# Editing a minibinder against a DUF503 protein

How can a small protein grip both the face and the edge of a β-sheet? On this target, the DUF503 domain-containing protein from Bacillota bacterium, the face offers largely nonpolar surface, while the edge strand mixes exposed backbone with acidic side chains. The 66-residue starting binder lays its first and third helices on the face and runs a C-terminal strand along the edge.

Target sequence: MIGSAVISVRIIGAQSLKEKRGILLSIMRRTRNKFNAAVAEVGSQDLWQRSDIGVAVVSSTVKHAEQQLQQVIKFIEADPLLEVMTLEIDVF

Starting binder: PNEELRREIIEFAIENRGSPALVRLVRQAKTPQEMWEAIMAIKPEVEARAAAAGESRPRYRYRIRQ

The predicted pose of the binder on its target:
């Protein structure tokens, strides 16, 4: 099964696309390094203080896919420069 | 892209009768964005198969901030 999430975040205090990209690349790289997950920016690329982060994980069961996604979401939420606004979750 | 993840996604696509074209998209993905797009290209076929089999698949959205 694949568990997917689109995580809409606010980037606290970013004042340029360059600053936003630095913050996002750091969290996305750390997320890819910690989890066996595909991680990319999938929306709001033009906005300084918003991003939609796409995450996908592979799991044998729905329950484990959801558990992995919850762990990824918690990891992203722990970043002090990000504020999670909305979540969209699909397991397929 | 992570090669372990790529292998797992290819195995998933094969197990769910993904087309050879979709498997090639996963094999050829060079960036994290391309890998995301390849995975999302597999999704409609998998969801259609699950719906035809009467299987329930979680899909939900919620707002954390107001």
């Amino acid at each position: 099964m694949i568990g997917s999430a689109v995580i809409s975040v606010r980037i606290i205090g970013a004042q340029s696309l360059k600053e936003k990209r630095g913050i996002l690349l750091s969290i996305m790289r750390r997320t890819r390094n910690k989890f066996n997950a595909a991680v990319a920016e999938v929306g709001s690329q033009d906005l300084w203080q918003r991003s939609d982060i796409g995450v996908a994980v592979v799991s044998s069961t729905v329950k484990h896919a959801e558990q992995q996604l919850q762990q990824v979401i918690k990891f992203i939420e722990a970043d002090p420069l990000l504020e999670v606004m909305t979540l969209e979750i699909d397991v397929f | 892209p992570n090669e372990e993840l790529r292998r797992e996604i290819i195995e998933f696509a094969i197990e769910n009768r993904g087309s050879p074209a979709l498997v090639r998209l996963v094999r050829q993905a060079k960036t994290p964005q391309e890998m995301w797009e390849a995975i999302m290209a597999i999704k409609p076929e998998v969801e259609a198969r699950a719906a035809a089999a009467g299987e329930s698949r979680p899909r939900y959205r919620y707002r954390i901030r107001q």

Nothing here is measured in a lab: every structure and outcome is computed. Each step is compared with the parent sequence, the best design so far, and edits are carried forward only where stated.

## Step 1: Phe12→Gly + Arg65→Lys

Problem. In the binder's first helix, Phe12 covers target Met1, Ile2 and Phe92. Strand residue Arg65 forms a salt bridge with target Glu83 and a backbone hydrogen bond with Met85. Would Phe12→Gly + Arg65→Lys be a predicted step backward?

Solution. Yes, predicted binding worsens sharply. Neither new residue keeps a lasting contact. Glycine removes nonpolar surface and tends to destabilize helices, making it the likelier cause, though the edits are not separated.

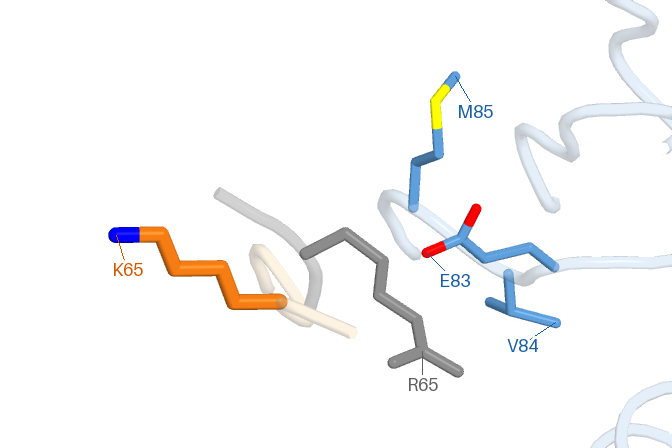
Arg65→Lys near target Glu83, Val84 and Met85, with the old side chain gray, the new one orange and target residues blue. Each close-up shows one of several predicted models, with close polar atoms joined by dashes; the discussion ignores those that don't recur across predictions.

## Step 2: Arg59→Tyr + Tyr60→Arg

Problem. Binder loop residue Arg59 forms a salt bridge with target Asp90, and Tyr60 pairs its backbone with target Ile89. Tell me plainly whether Arg59→Tyr + Tyr60→Arg is predicted to help or harm binding.

Solution. Neither, really. The pose shifts: Tyr59 meets target Val62 and Val91 and hydrogen-bonds to Glu66, while Arg60 only grazes the edge strand. The new contacts may offset the lost salt bridge and pairing.

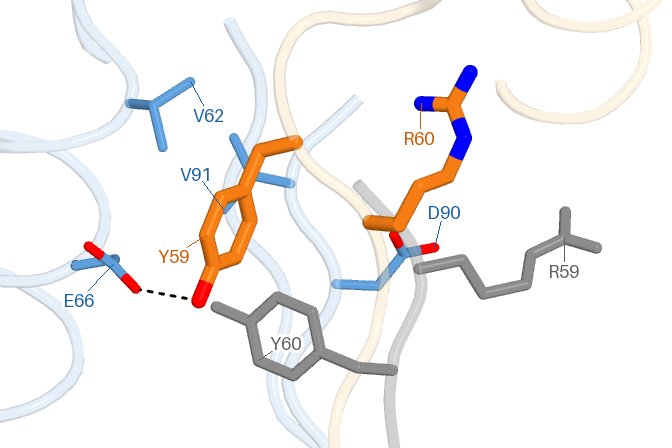
Arg59→Tyr + Tyr60→Arg near target Val62, Glu66, Asp90 and Val91, with the old binder overlaid on the new pose.

## Step 3: Glu47→Leu + Arg65→Gly

Problem. Glu47, in the binder's third helix, sits near the like charge of target Asp90, while Arg65 holds target Glu83 and Met85. Can you tell me whether Glu47→Leu + Arg65→Gly damages the modelled interface?

Solution. No, predicted binding holds. Leu47 rests against target Phe92, and Gly65 has no persistent contact. Either Arg65 contributes little, or replacing a repulsive charge with nonpolar packing compensates for its loss.

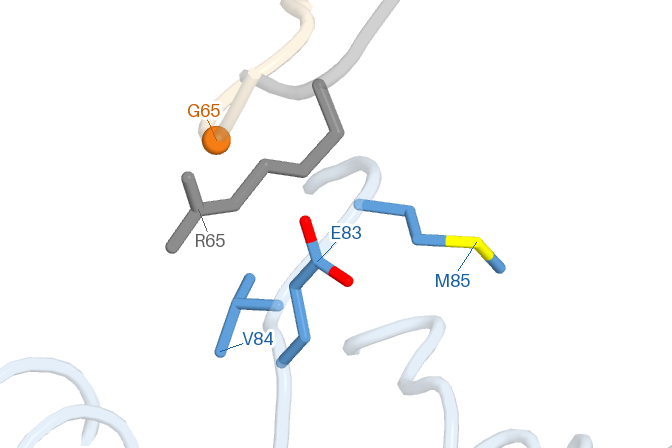
Arg65→Gly near target Glu83, Val84 and Met85.

## Step 4: Ile39→Ser + Tyr60→Phe

Problem. Ile39, in the binder's third helix, lies against target Ile2 and Ala56, and Tyr60 pairs with target Ile89. Is predicted binding preserved, improved or reduced following Ile39→Ser + Tyr60→Phe?

Solution. Reduced. Ser39 hardly reaches the sheet, while Phe60 moves to touch target Val62 and pair with Val91. A small polar residue probably suits the nonpolar face poorly, but the displaced strand may also contribute.

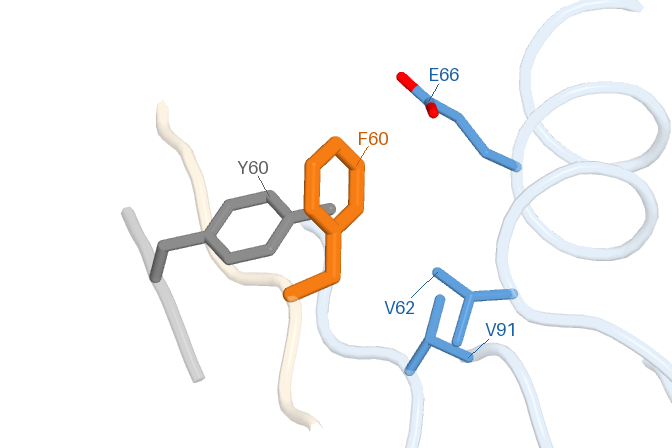
Tyr60→Phe near target Val62, Glu66 and Val91, with the old binder overlaid on the new pose.

## Step 5: Phe12→Val + Arg65→Asn

Problem. Binder Phe12 touches target Met1, Ile2 and Phe92, and Arg65 engages target Glu83 and Met85. Say whether Phe12→Val + Arg65→Asn is expected to hurt or help binding.

Solution. Neither. Val12 keeps target Met1 and Ile2, and Asn65 keeps the backbone bond to Met85. The salt bridge to target Glu83 again looks dispensable, which points toward Gly12 as the trouble in step 1.

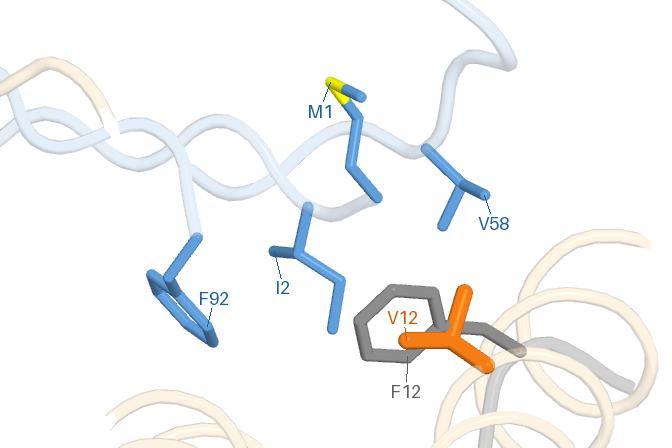
Phe12→Val near target Met1, Ile2, Val58 and Phe92.

## Step 6: Phe12→Ile + Ile39→Val

Problem. Binder Phe12 and Ile39 both touch target Ile2, with Phe12 also covering Met1 and Phe92, and Ile39 covering Ala56. Would Phe12→Ile + Ile39→Val set predicted binding back?

Solution. No, it is more like standing still. Ile12 trades target Phe92 for Val58, while Val39 keeps the old contacts and picks up Phe92. These branched side chains seem to cover the patch adequately between them.

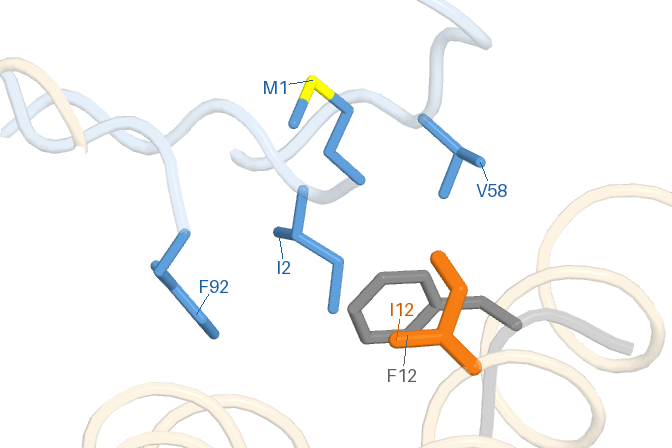
Phe12→Ile near target Met1, Ile2, Val58 and Phe92.

## Step 7: Arg59→Tyr

Problem. Arg59, just before the binder's strand, forms a salt bridge with target Asp90. Tell me plainly whether Arg59→Tyr alone helps or harms predicted binding.

Solution. Neither, really. Tyr59 leans on target Val91, binder Pro58 loses its backbone bond to that residue, and binder Tyr62 gains contact with target Ile89. The salt bridge appears replaceable by packing.

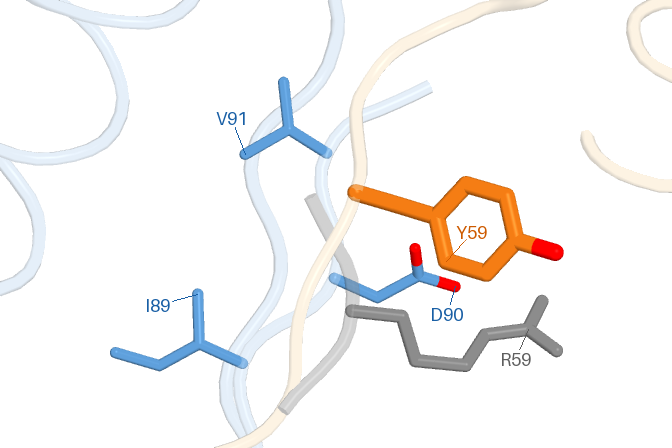
Arg59→Tyr near target Ile89, Asp90 and Val91.

## Step 8: Leu5→Ser + Ile39→Val

Problem. Leu5, in the binder's first helix, rests on target Asn36, Ala37 and Ala38, and Ile39 touches target Ile2 and Ala56. Can you tell me whether Leu5→Ser + Ile39→Val damages the modelled interface?

Solution. Yes, predicted binding suffers. Ser5 reaches only target Asn36, Val39 only Ile2, and binder Glu8 loses its hydrogen bond to Asn36. Since Val39 is tolerated in step 6, losing leucine's nonpolar bulk is the likelier cause.

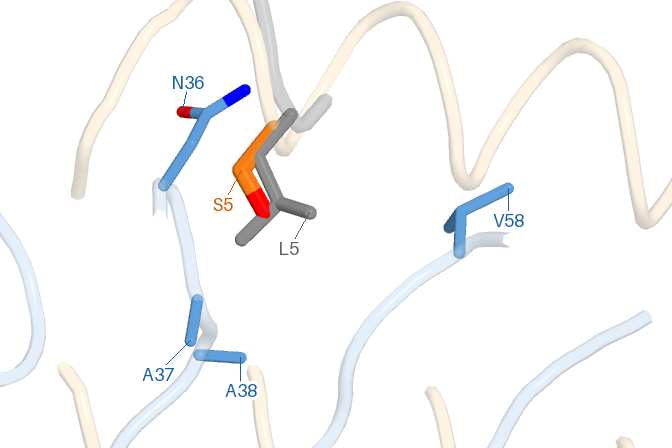
Leu5→Ser near target Asn36, Ala37, Ala38 and Val58.

## Step 9: Phe12→Met + Arg61→Asp

Problem. Binder Phe12 spans target Met1, Ile2 and Phe92, and strand residue Arg61 lies against target Glu88. Is predicted binding preserved, improved or reduced following Phe12→Met + Arg61→Asp?

Solution. Reduced. Met12 loses target Phe92, and Asp61 puts a negative charge beside target Glu88. Repulsion is a plausible reason, although methionine may share the blame.

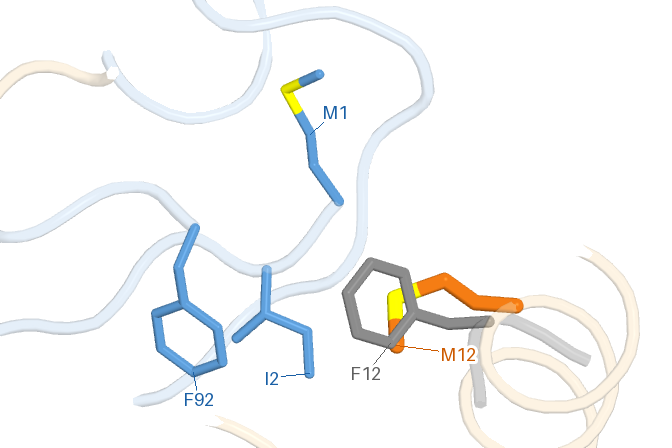
Phe12→Met near target Met1, Ile2 and Phe92.

## Step 10: Phe12→Leu + Tyr62→Trp

Problem. Binder Phe12 sits on target Met1, Ile2 and Phe92, while strand residue Tyr62 touches target Leu87 and pairs with its backbone. Say whether Phe12→Leu + Tyr62→Trp hurts or helps predicted binding.

Solution. It hurts. Trp62 keeps the pairing and adds target Ile89, while Leu12 loses Phe92. Val12 and Ile12 lose that contact too with no overall penalty, so the contacts alone do not explain the decline.

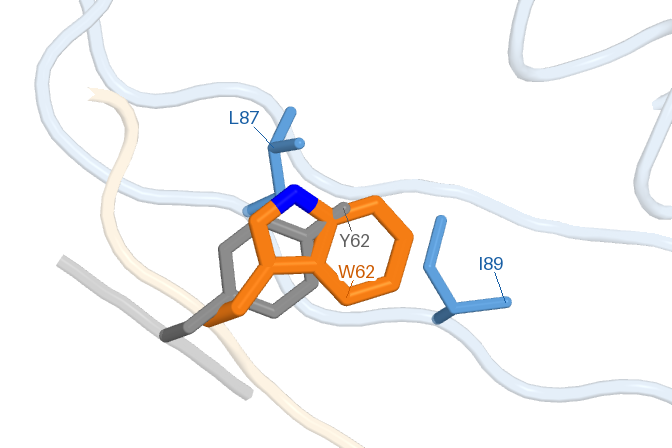
Tyr62→Trp near target Leu87 and Ile89.

## Step 11: Met40→Ala

Problem. Met40 extends from the binder's third helix to target Phe92. Would Met40→Ala be a predicted step backward?

Solution. Yes, predicted binding worsens greatly. Ala40 makes no steady contact, and binder Pro58 and Arg65 lose some packing too. Alanine suits a helix well, so the likely cost is the space left beside the target's aromatic ring.

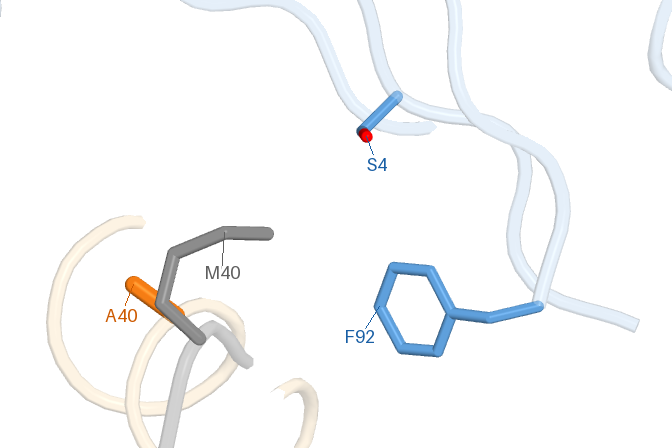
Met40→Ala near target Ser4 and Phe92.

## Step 12: Tyr60→Arg + Arg61→His

Problem. In the binder's strand, Tyr60 pairs with target Ile89 and Arg61 lies against target Glu88. Tell me plainly whether Tyr60→Arg + Arg61→His is predicted to help or harm binding.

Solution. It helps, and both edits enter the parent sequence. The strand pairing slips by two residues, so Arg60 pairs with target Val91 and Tyr62 with Ile89. Arg60 also touches target Val62 and forms a salt bridge with Glu66, to which Tyr62 now hydrogen-bonds. His61 hydrogen-bonds to target Glu88 and touches Asp90.

The new alignment seems to give the target's acidic groups good partners. Neither edit can be credited alone, and Arg60 brings no gain beside Tyr59 in step 2.

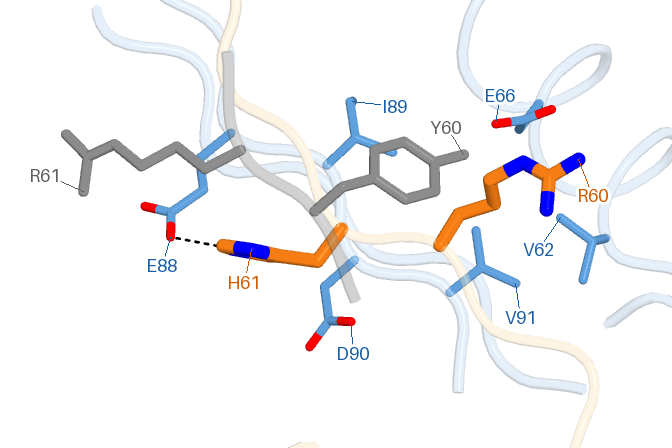
Tyr60→Arg + Arg61→His near target Val62, Glu66 and Glu88 through Val91, with the old binder overlaid on the new pose.

## Step 13: Lys43→Arg

Problem. Lys43, in the binder's third helix, forms a salt bridge with target Asp90 and touches Phe92. Can you tell me whether Lys43→Arg damages the modelled interface?

Solution. No, predicted binding benefits, and Arg43 joins the parent sequence. It keeps the same partners, while binder Gln66 gains contact with target Val84 and Met85. Arginine's broad, flat charged group may fit between carboxylate and ring better, though the contacts do not establish this.

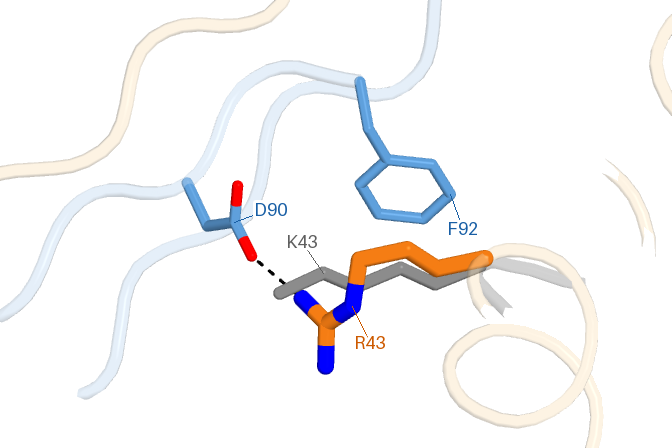
Lys43→Arg near target Asp90 and Phe92.

## Step 14: Gln66→Asn

Problem. The binder's last residue, Gln66, hydrogen-bonds to target Glu77, touches Val84 and pairs with Met85. Is predicted binding preserved, improved or reduced following Gln66→Asn?

Solution. Preserved. The shorter Asn66 loses target Glu77 but hydrogen-bonds to the backbone of Val84 and stays paired with Met85. Backbone bonding may be enough at this end.

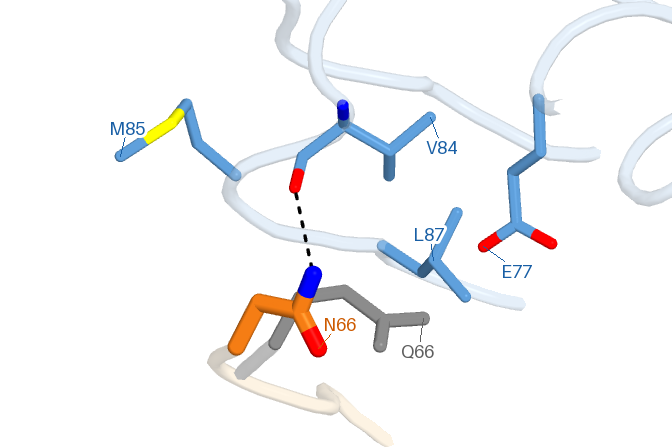
Gln66→Asn near target Glu77, Val84, Met85 and Leu87.

## Step 15: Tyr62→Phe + Arg63→Gly

Problem. Binder Tyr62 hydrogen-bonds to target Glu66 and pairs with Ile89, while Arg63 only brushes target Thr86, Leu87 and Glu88. Say whether Tyr62→Phe + Arg63→Gly is expected to hurt or help binding.

Solution. It hurts badly. Phe62 gives up its old partners for target Glu88, Gly63 pairs with Leu87, and binder Arg60 and His61 lose hydrogen bonds. The missing hydroxyl, glycine's flexibility or both probably unsettle the strand.

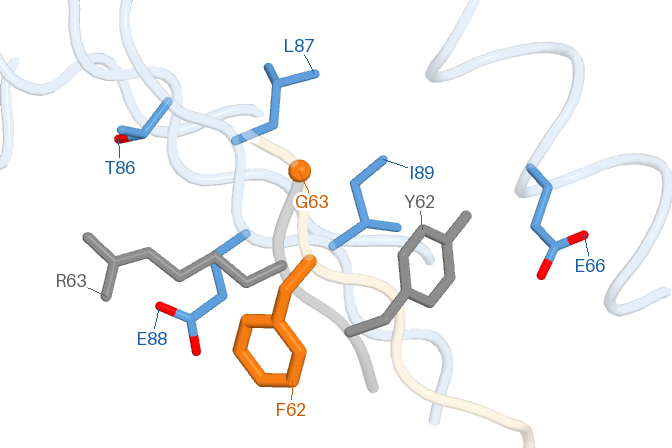
Tyr62→Phe + Arg63→Gly near target Glu66 and Thr86 through Ile89.

## Step 16: Arg43→Phe + Tyr62→Leu

Problem. Binder Arg43 engages target Asp90 and Phe92, and Tyr62 engages target Glu66 and Ile89. Would Arg43→Phe + Tyr62→Leu set predicted binding back?

Solution. Yes, by a large margin. Phe43 touches target Ile2 and Phe92 but cannot form a salt bridge, and Leu62 keeps only its backbone pairing. Binder Phe12 and Met40 also lose target Phe92. Lost polar bonds and crowding by the new ring could both contribute.

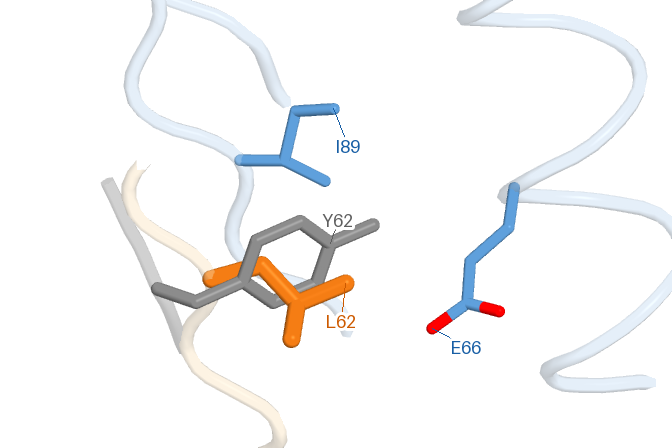
Tyr62→Leu near target Glu66 and Ile89.

## Step 17: Phe12→Leu

Problem. In the current parent sequence, Phe12 still contacts target Met1, Ile2 and Phe92. Tell me plainly whether Phe12→Leu alone helps or harms predicted binding.

Solution. It harms it severely. Leu12 keeps target Met1 and Ile2 but misses Phe92, which suggests leucine also contributes to the decline in step 10. Valine and isoleucine are tolerated without that contact, though in the earlier parent and with partner edits, so shape and context probably matter as well as aromatic packing.

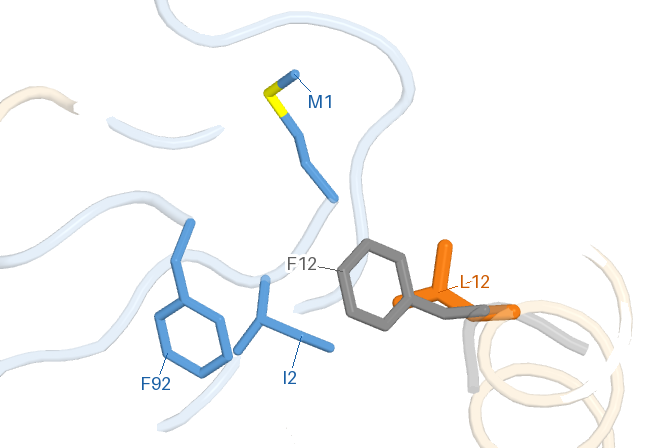
Phe12→Leu near target Met1, Ile2 and Phe92.

## Step 18: Met35→Trp

Problem. Met35, in the binder's third helix, makes only glancing contact with target Ala38. Can you tell me whether Met35→Trp damages the modelled interface?

Solution. Yes, predicted binding suffers. Trp35 engages the target no better, while binder Gln33 loses target Ala40 and binder Gln66 loses target Val84. The bulky ring may disturb the binder's own packing, but the contacts give no clear cause.

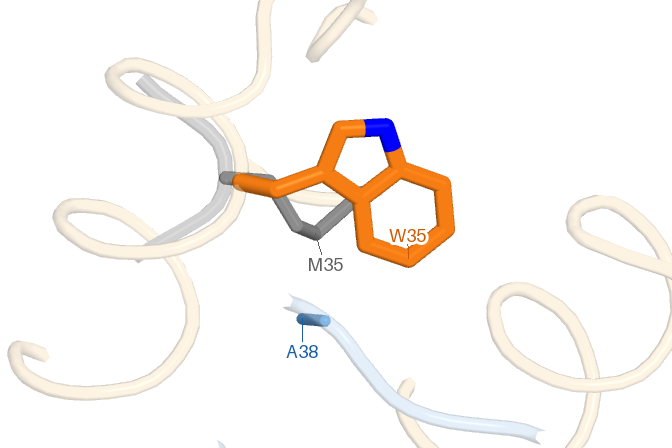
Met35→Trp near target Ala38.

## Step 19: Glu8→Gln + Phe12→Tyr

Problem. In the binder's first helix, Glu8 hydrogen-bonds to target Asn36 and touches Val58, while Phe12 covers target Met1, Ile2 and Phe92. Is predicted binding preserved, improved or reduced following Glu8→Gln + Phe12→Tyr?

Solution. Preserved. Both residues keep their contacts, and Tyr12 adds a hydrogen bond to the backbone of target Phe92, though binder Gln66 loses some packing. Position 8 apparently needs no charge, and position 12 seems to have room for a hydroxyl.

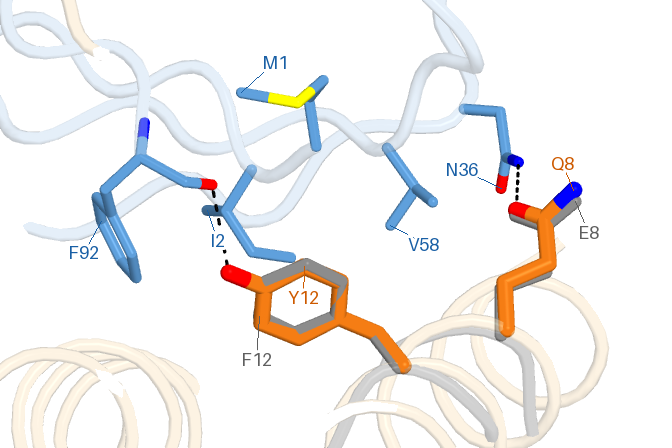
Glu8→Gln + Phe12→Tyr near target Met1, Ile2, Asn36, Val58 and Phe92.

## The resulting design

The best design comes from step 13 and carries Lys43→Arg + Tyr60→Arg + Arg61→His. Its predicted binding is far better than the starting binder's, and its interface is modelled with confidence.

Final binder: PNEELRREIIEFAIENRGSPALVRLVRQAKTPQEMWEAIMAIRPEVEARAAAAGESRPRRHYRIRQ

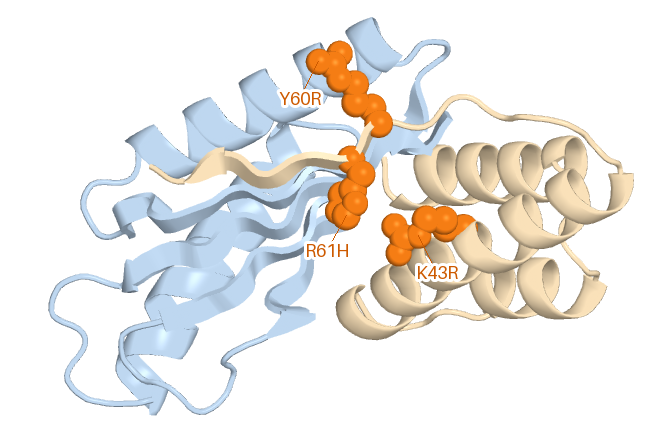
The whole final complex, with the target pale blue, the binder pale orange and side chains that differ from the start as orange spheres.

## What this target wants

On the sheet face, the predictions favor well-fitted nonpolar side chains: phenylalanine or tyrosine at binder position 12 and methionine at 40, around target Phe92, and probably leucine at 5 and a branched residue at 39. Binder Trp36 covers a broad patch including target Val6, Val42 and Ala56, but is never edited, so its importance is inferred from structure alone.

Along the edge, they favor backbone pairing supported by partners for the target's acids. These are binder Arg43 for target Asp90, and Arg60 together with His61, an arrangement that brings His61 to target Glu88 and Tyr62 to target Glu66. Binder positions 59, 65 and 66 look more forgiving, although 59 and 65 are tested only before the strand shifts.

The predictions disfavor leucine at binder position 12, alanine at 40 and tryptophan at 35. From combined edits, and so less certainly, they also argue against glycine at 12 or 63, serine at 5 or 39, an acid at 61, and nonpolar replacements for Arg43 or Tyr62.